Interviewer: What surface of the target does this binder cover?

Designer: The target is a lysozyme from Cyanophyceae, possibly one domain of the protein. The binder, a nanobody, lies across several helices and a connecting loop, where acidic side chains sit beside nonpolar patches. Every structure and outcome here is a computed prediction, with nothing measured in the laboratory.

Interviewer: The target sequence is: MGYGHTGTVKSGMKITEAQAEQRLKRELKKFEIAVENALKTSVNDNQFSALVSFTFNLGSDNLRRSTLLQLLNNGKTQQAADEFLKWNQAGRQVLKGLTFRRQAERALFLGEDWRPFRDDNG

The starting binder is: QVQLQESGGGLVEAGGSLRLSCLGSGLFDFLLRVGWFRQAPGKEREFVASIAKRLGSTNYADSVKGRFTISRDNAKNTVYLQMSSLKPEDTAVYYCAGLSYTFERVWGQGTQVTVSS

The predicted pose of the binder on its target:
């Protein structure tokens, strides 16, 4: 499908949704690669997944500058897990939704399969 | 957006085997984990098994360990549940489920497994 030469609006919402999905796939891959490139140690599936979720939500720059990443890369895994909890603000306000998500990320990072088995936040 | 479609359910005698398939589309490749839940009549939906995306680590409910095996074929966008040594108490609707990168669960429509004694 040749789309590279139109400066015009495409005909339908279907095309717009497909373009949005492809853009999202590219962004998700970028965040996965950013996590891979930031790690200096091996991590398990749960730790990686928690880091991807964190990075997608907060951005690669925040991951790279975080104390979380510094601690993890120095083998201080438990301390790194607790650092998730600090990233729960928008502006200067703590948001419950961010707190919940950070708690879920920390739980997964520590080896808990929290979403399928937990009904305690929300 | 992710869509999950289960198949492979059916009627089988106790001691028998079935393989369930979960075909994914959309953002399936970005699910953090894919797995199976089941719901028997009058009971709550319960976890059965899951497999992670990156390294393929697996988790199983105690009730199915040693009898069920979860696996993933990335080329086919499919996750499998190989069930063996089936028991009447395994009778349930089996749902494929995924854990998204936003920590939300997504569900398939389910496939019936009936194990007769």

Numbering runs sequentially along each chain, without an antibody scheme. Each trial alters the binder and is compared with the baseline, the best design so far. What about L27Y with R54L?

Designer: L27, in CDR1, rests on the target's E21, L24 and K25. R54, in CDR2, forms a salt bridge with the target's E36, hydrogen bonds to the V43 backbone and lies against F48. Predicted binding is much weaker. The binder shifts, Y27 loses K25, and L54 keeps only F48. Losing arginine's polar contacts may matter, but this trial cannot separate the replacements.

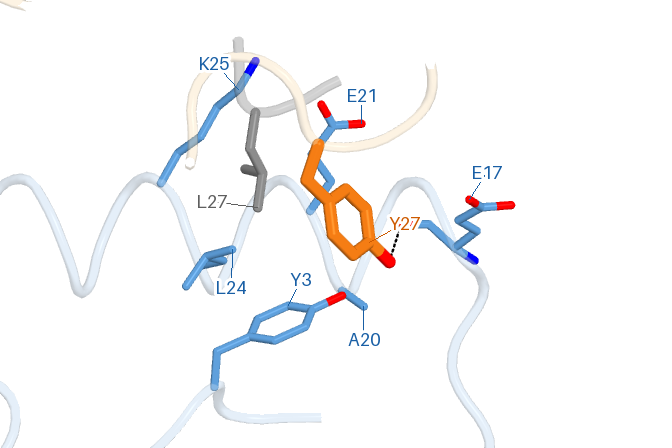
L27Y beside the target's E21, L24 and K25, with the old side chain gray, the new one orange and target residues blue. Only one of the repeated predictions is pictured each time, with dashes for its possible hydrogen bonds; the discussion ignores those that don't recur across predictions.

Interviewer: And R54L alone?

Designer: It removes the same arginine from the target's E36, V43 and F48, and again predicted binding falls sharply. No reliable pose emerges. Leucine's side chain offers neither charge nor hydrogen bonds, which probably suits this partly polar site poorly.

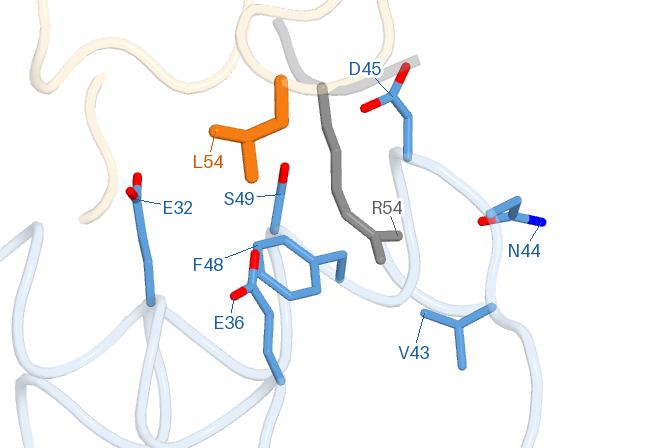
R54L near the target's E36, V43 and F48.

Interviewer: What happens with F30Y and L99H?

Designer: F30, in CDR1, lies along the target's K25, L28, K29 and E32, while L99, in CDR3, has no lasting contact. The pair weakens predicted binding. Y30 trades those partners for the target's L24, and H99 reaches W114. The disturbed aromatic contact is a possible cause, though both positions change.

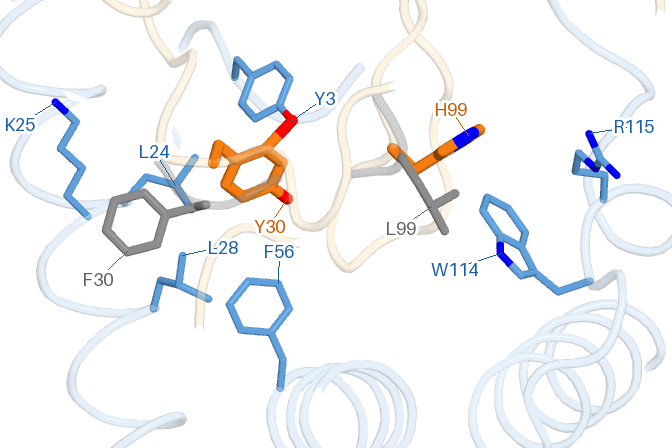
F30Y and L99H with the target's L24, L28 and W114.

Interviewer: How about F30A with F103Y?

Designer: F30 covers that same helix, and F103, in CDR3, nestles among the target's S53, A104, E105, L108 and W114. Predicted binding is far weaker, with no dependable pose to inspect. Alanine removes a ring and tyrosine adds a hydroxyl to a closely surrounded one, so either could be responsible.

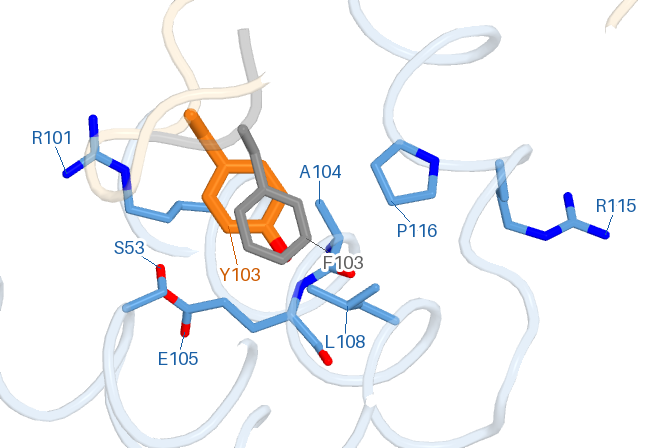
F103Y among the target's S53, A104, E105 and L108.

Interviewer: What does S57R do?

Designer: S57, in CDR2, sits against the target's D45 and hydrogen bonds to it through both backbone and side chain. The result is much weaker predicted binding. R57 keeps only the backbone bond. Arginine might seem a natural partner for aspartate, but it is probably too long for such a close fit.

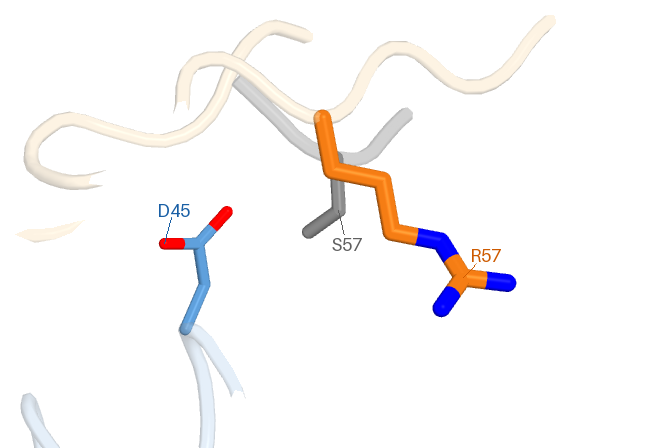
S57R beside the target's D45.

Interviewer: And R54N together with Y101N?

Designer: R54 holds the target's E36, V43 and F48. Y101, in CDR3, lies on the target's L28 and F56 and makes backbone hydrogen bonds with S53 and R101. Predicted binding drops steeply, and the pose is too uncertain to read. Asparagine could fill neither large residue's space, but the blame cannot be divided.

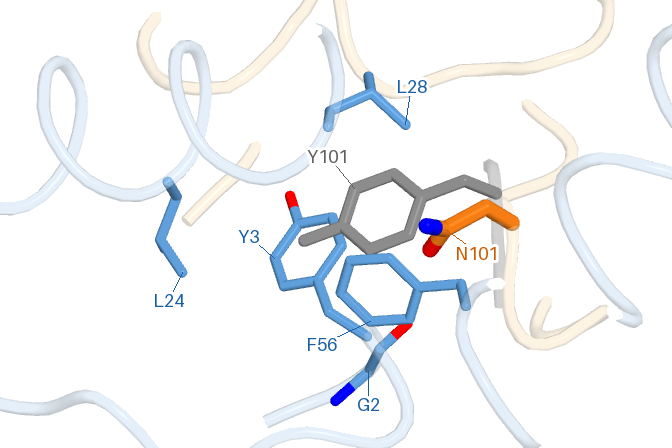
Y101N near the target's L24, L28 and F56.

Interviewer: What about R54T?

Designer: Again the arginine spanning the target's E36, V43 and F48 is replaced. Predicted binding is far weaker. T54 stays on F48 and hydrogen bonds to D45, but loses E36 and V43. Polarity alone seems insufficient, and threonine is probably too short to reach E36.

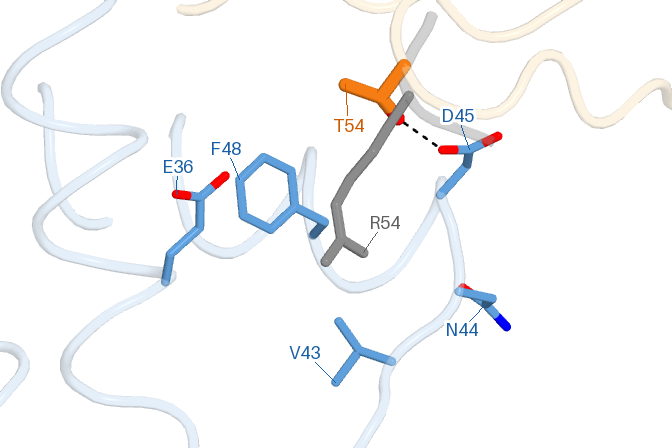
R54T with the target's E36, D45 and F48.

Interviewer: How does F30Y fare by itself?

Designer: The original ring touches the target's K25, L28, K29 and E32. With tyrosine, predicted binding is weaker. Y30 contacts only L24 and L28, suggesting that the hydroxyl makes the ring settle differently. This replacement is therefore unfavorable even without L99H.

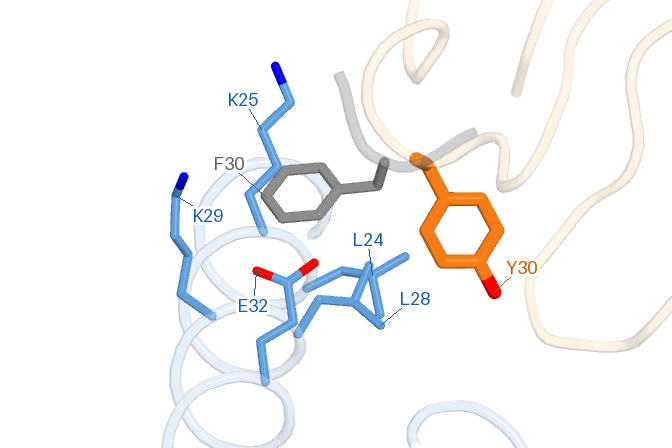
F30Y with the target's L24, K25, L28, K29 and E32.

Interviewer: What comes of D29E with A52F?

Designer: D29, in CDR1, has no steady partner, and A52, in CDR2, touches the target's D45. Predicted binding is stronger, and both replacements enter the baseline. F52 spreads across the target's D45, N46, S49 and L108, while E29 only grazes K25. The binder's R105 gains contacts with F117 and R118, though its R33 loses a hydrogen bond to N46. The ring plausibly fills space that alanine leaves empty, but this trial does not isolate it.

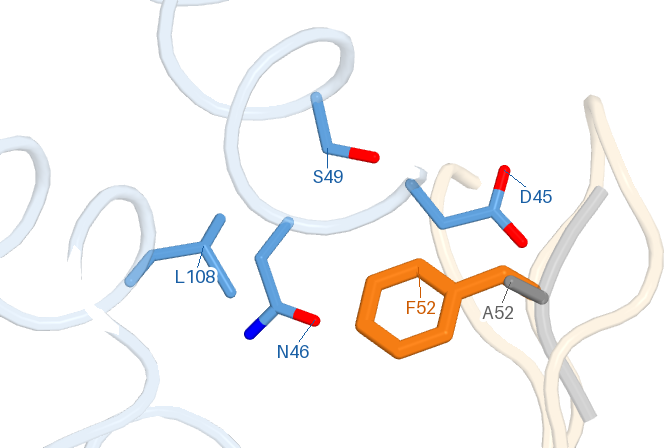
A52F with the target's D45, N46, S49 and L108.

Interviewer: And R33E with R54H?

Designer: R33, in CDR1, now rests on the target's W114 and F117, while R54 still holds E36, V43 and F48. Together they strengthen predicted binding, and both are carried forward. The binder shifts. E33 has no stable contact, H54 lies against the target's E36 and F48, and the binder's E29 forms a salt bridge with K25. So the salt bridge to E36 is dispensable in this setting. Histidine's polar ring may span the site as leucine and threonine do not, though the credit could also belong to R33E.

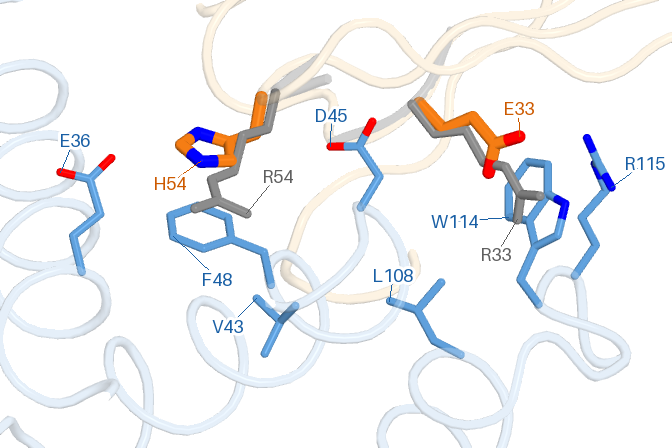
R54H and R33E with the target's E36, F48 and W114.

Interviewer: What about L55T and G56S?

Designer: In CDR2, L55 leans on the target's N44 and D45, and the backbones of both L55 and G56 hydrogen bond to D45. Predicted binding becomes much weaker. Both bonds vanish, T55 merely touches D45, and S56 has no consistent partner. Threonine's branching or the loss of glycine's flexibility may distort the turn that cradles the aspartate.

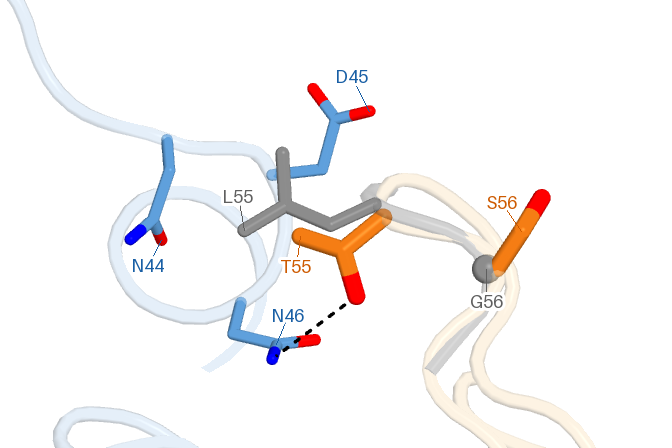
L55T and G56S near the target's N44, D45 and N46, with the old binder laid onto the new pose.

Interviewer: How do K53N and F103L fare?

Designer: K53, in CDR2, forms a salt bridge with the target's E32, and F103 touches the target's S53, A104, E105 and L108. Predicted binding is about the same, so the baseline stays. N53 hardly reaches E32, while L103 retains the ring's partners. That suggests leucine supplies enough nonpolar bulk and the salt bridge is expendable, although opposing effects could cancel.

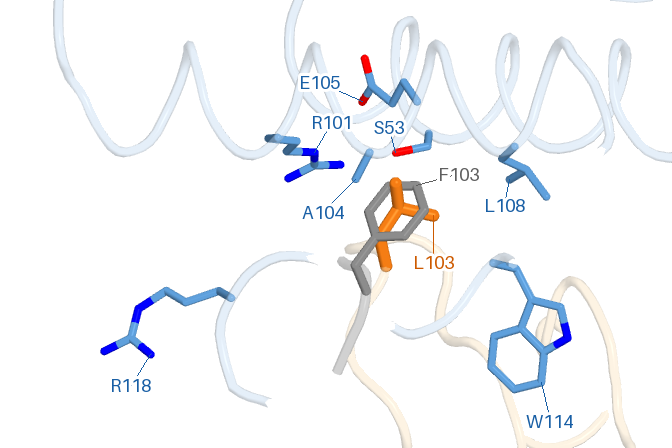
F103L among the target's S53, A104, E105 and L108.

Interviewer: And E29V?

Designer: The binder's E29 lies against the target's K25 and pairs with its charge. Predicted binding hardly changes, and E29 is retained. V29 still touches K25, and the binder's R105 gains a salt bridge with D120. Either the charge at position 29 adds little or the new pairing compensates.

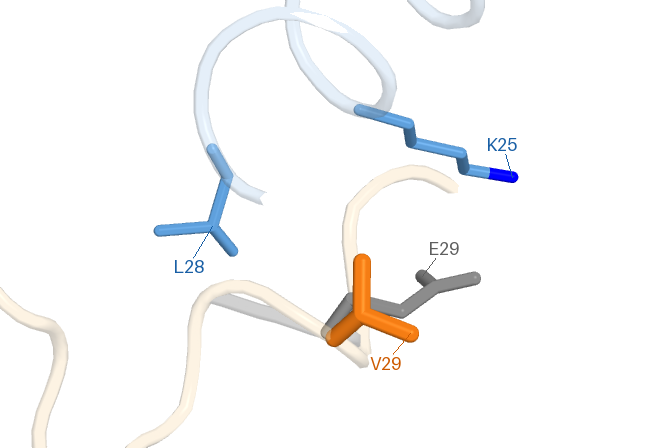
E29V beside the target's K25 and L28.

Interviewer: What about S57N with L99R?

Designer: S57 makes its backbone and side-chain bonds to the target's D45, while L99 has no regular partner. Predicted binding stays level, and neither is adopted. N57 loses the side-chain bond but keeps the backbone bond and close contact, and R99 reaches the target's W114. Compared with S57R, this suggests that a compact fit at position 57 matters more than the hydroxyl.

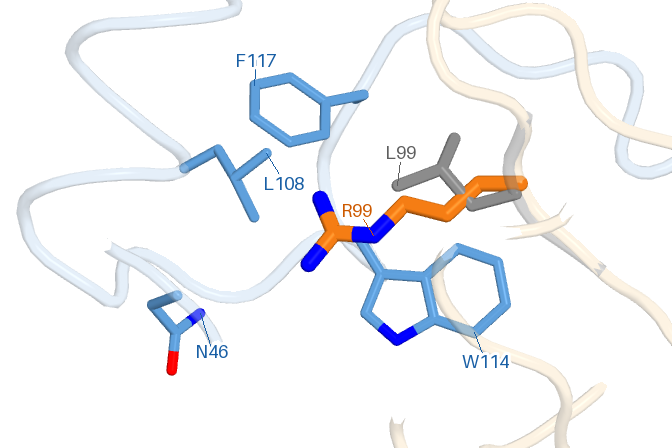
L99R near the target's L108, W114 and F117.

Interviewer: What does F52G do?

Designer: F52 covers the target's D45, N46 and L108. Without it, predicted binding is far weaker. G52 scarcely brushes D45, the binder shifts, and its E29 loses the salt bridge to K25. This isolates position 52 and suggests that the ring helps seat the whole binder, though glycine may also loosen the loop.

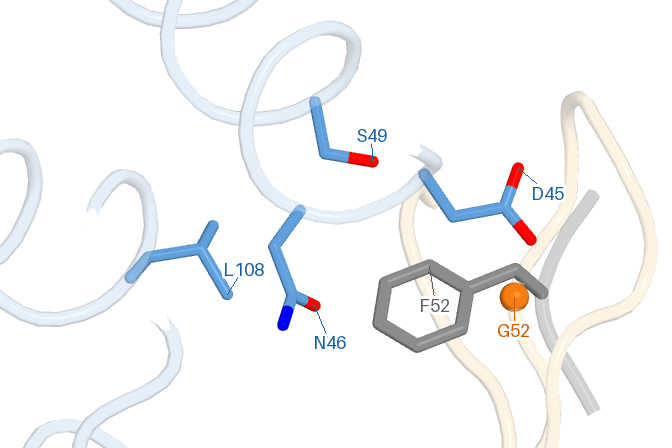
F52G with the target's D45, N46, S49 and L108.

Interviewer: And L32F?

Designer: L32, in CDR1, touches the target's S49 and L108. Phenylalanine gives stronger predicted binding and joins the baseline. F32 has the same partners, and the binder's F103 loses touch with the target's S53, so the contacts alone don't explain the gain. The broader ring may simply fill the space better.

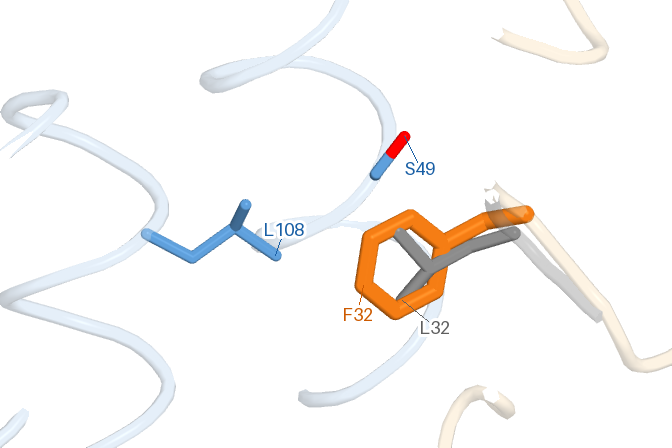
L32F beside the target's S49 and L108.

Interviewer: How about L99E?

Designer: L99 still makes no sustained contact. Predicted binding is essentially unchanged, so leucine stays. E99 touches the target's W114 and forms a salt bridge with R118, while the binder's R105 comes near the like-charged R115. That repulsion, or the cost of drawing charged groups out of water, may offset the new pairing.

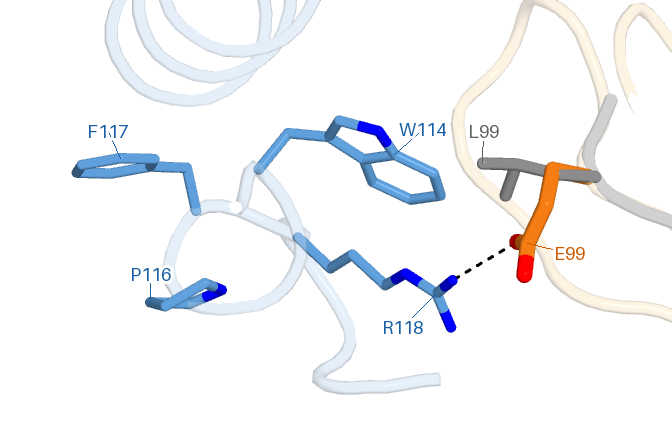
L99E near the target's W114 and R118.

Interviewer: What happens when E29D accompanies F52G?

Designer: E29 pairs with the target's K25, and F52 rests on D45 and N46. Predicted binding is weaker. The shorter D29 only skims the target's K25 and L28, and G52 barely meets D45, although the binder's H54 adds a backbone bond to D45. Given the single replacements at these positions, the missing ring is the likelier cause.

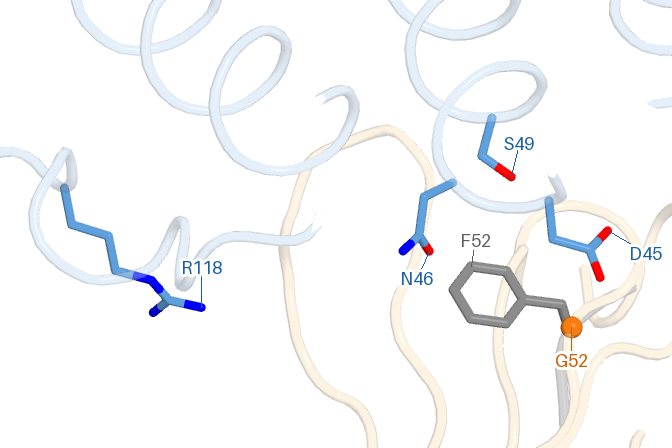
F52G near the target's D45, N46 and S49.

Interviewer: And A97Y?

Designer: A97, at the base of CDR3, has no steady contact with the target. There is no appreciable change in predicted binding, and alanine remains. Y97 finds no lasting partner either, so its extra bulk probably adds nothing to the interface.

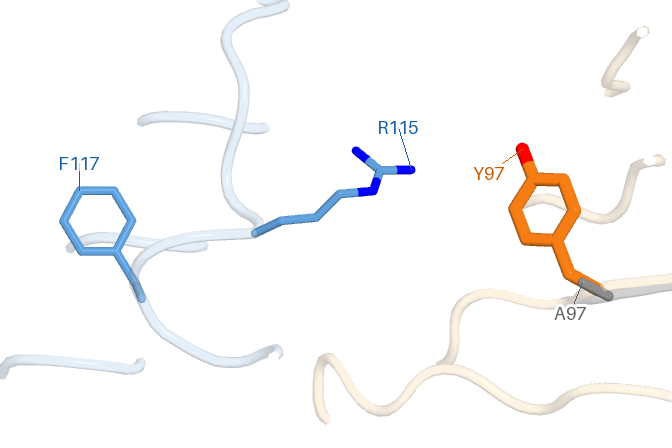
A97Y with the target's R115 and F117.

Interviewer: Which design is best overall?

Designer: The one carrying D29E, L32F, R33E, A52F and R54H. Its predicted binding is much stronger than the starting design's, and its interface is modelled with confidence. In this complex, the binder's E33 also forms a salt bridge with the target's R118.

Its sequence is: QVQLQESGGGLVEAGGSLRLSCLGSGLFEFLFEVGWFRQAPGKEREFVASIFKHLGSTNYADSVKGRFTISRDNAKNTVYLQMSSLKPEDTAVYYCAGLSYTFERVWGQGTQVTVSS

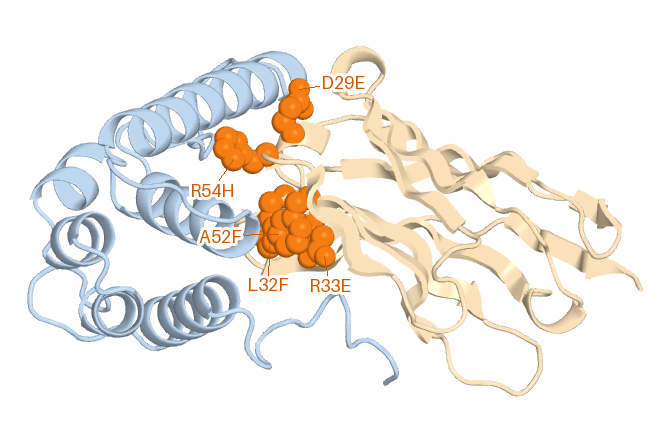
The whole final complex, with the target pale blue, the binder pale orange and side chains that differ from the start as orange spheres.

Interviewer: What does this target want from a binder?

Designer: The predictions favor a close fit around the target's D45, with the binder's L55, G56 and a compact residue at 57 offering backbone hydrogen bonds. They favor phenylalanine at binder position 52, over D45 and N46, at 32, against S49 and L108, and at 30, on the patch formed by L24, L28 and F56. The binder's Y101 and F103 cover the neighboring helices, with leucine apparently tolerated at 103. Position 54 seems to need a side chain that reaches both the target's E36 and F48, as arginine does, or histidine alongside R33E.

The predictions argue against leucine or threonine at binder position 54, tyrosine at 30, glycine at 52, arginine at 57, and L55T combined with G56S. Removing salt bridges at 29 and 53 or adding one at 99 makes little predicted difference, so filling the surface and preserving the turn around D45 appear to count for more than extra charge pairs.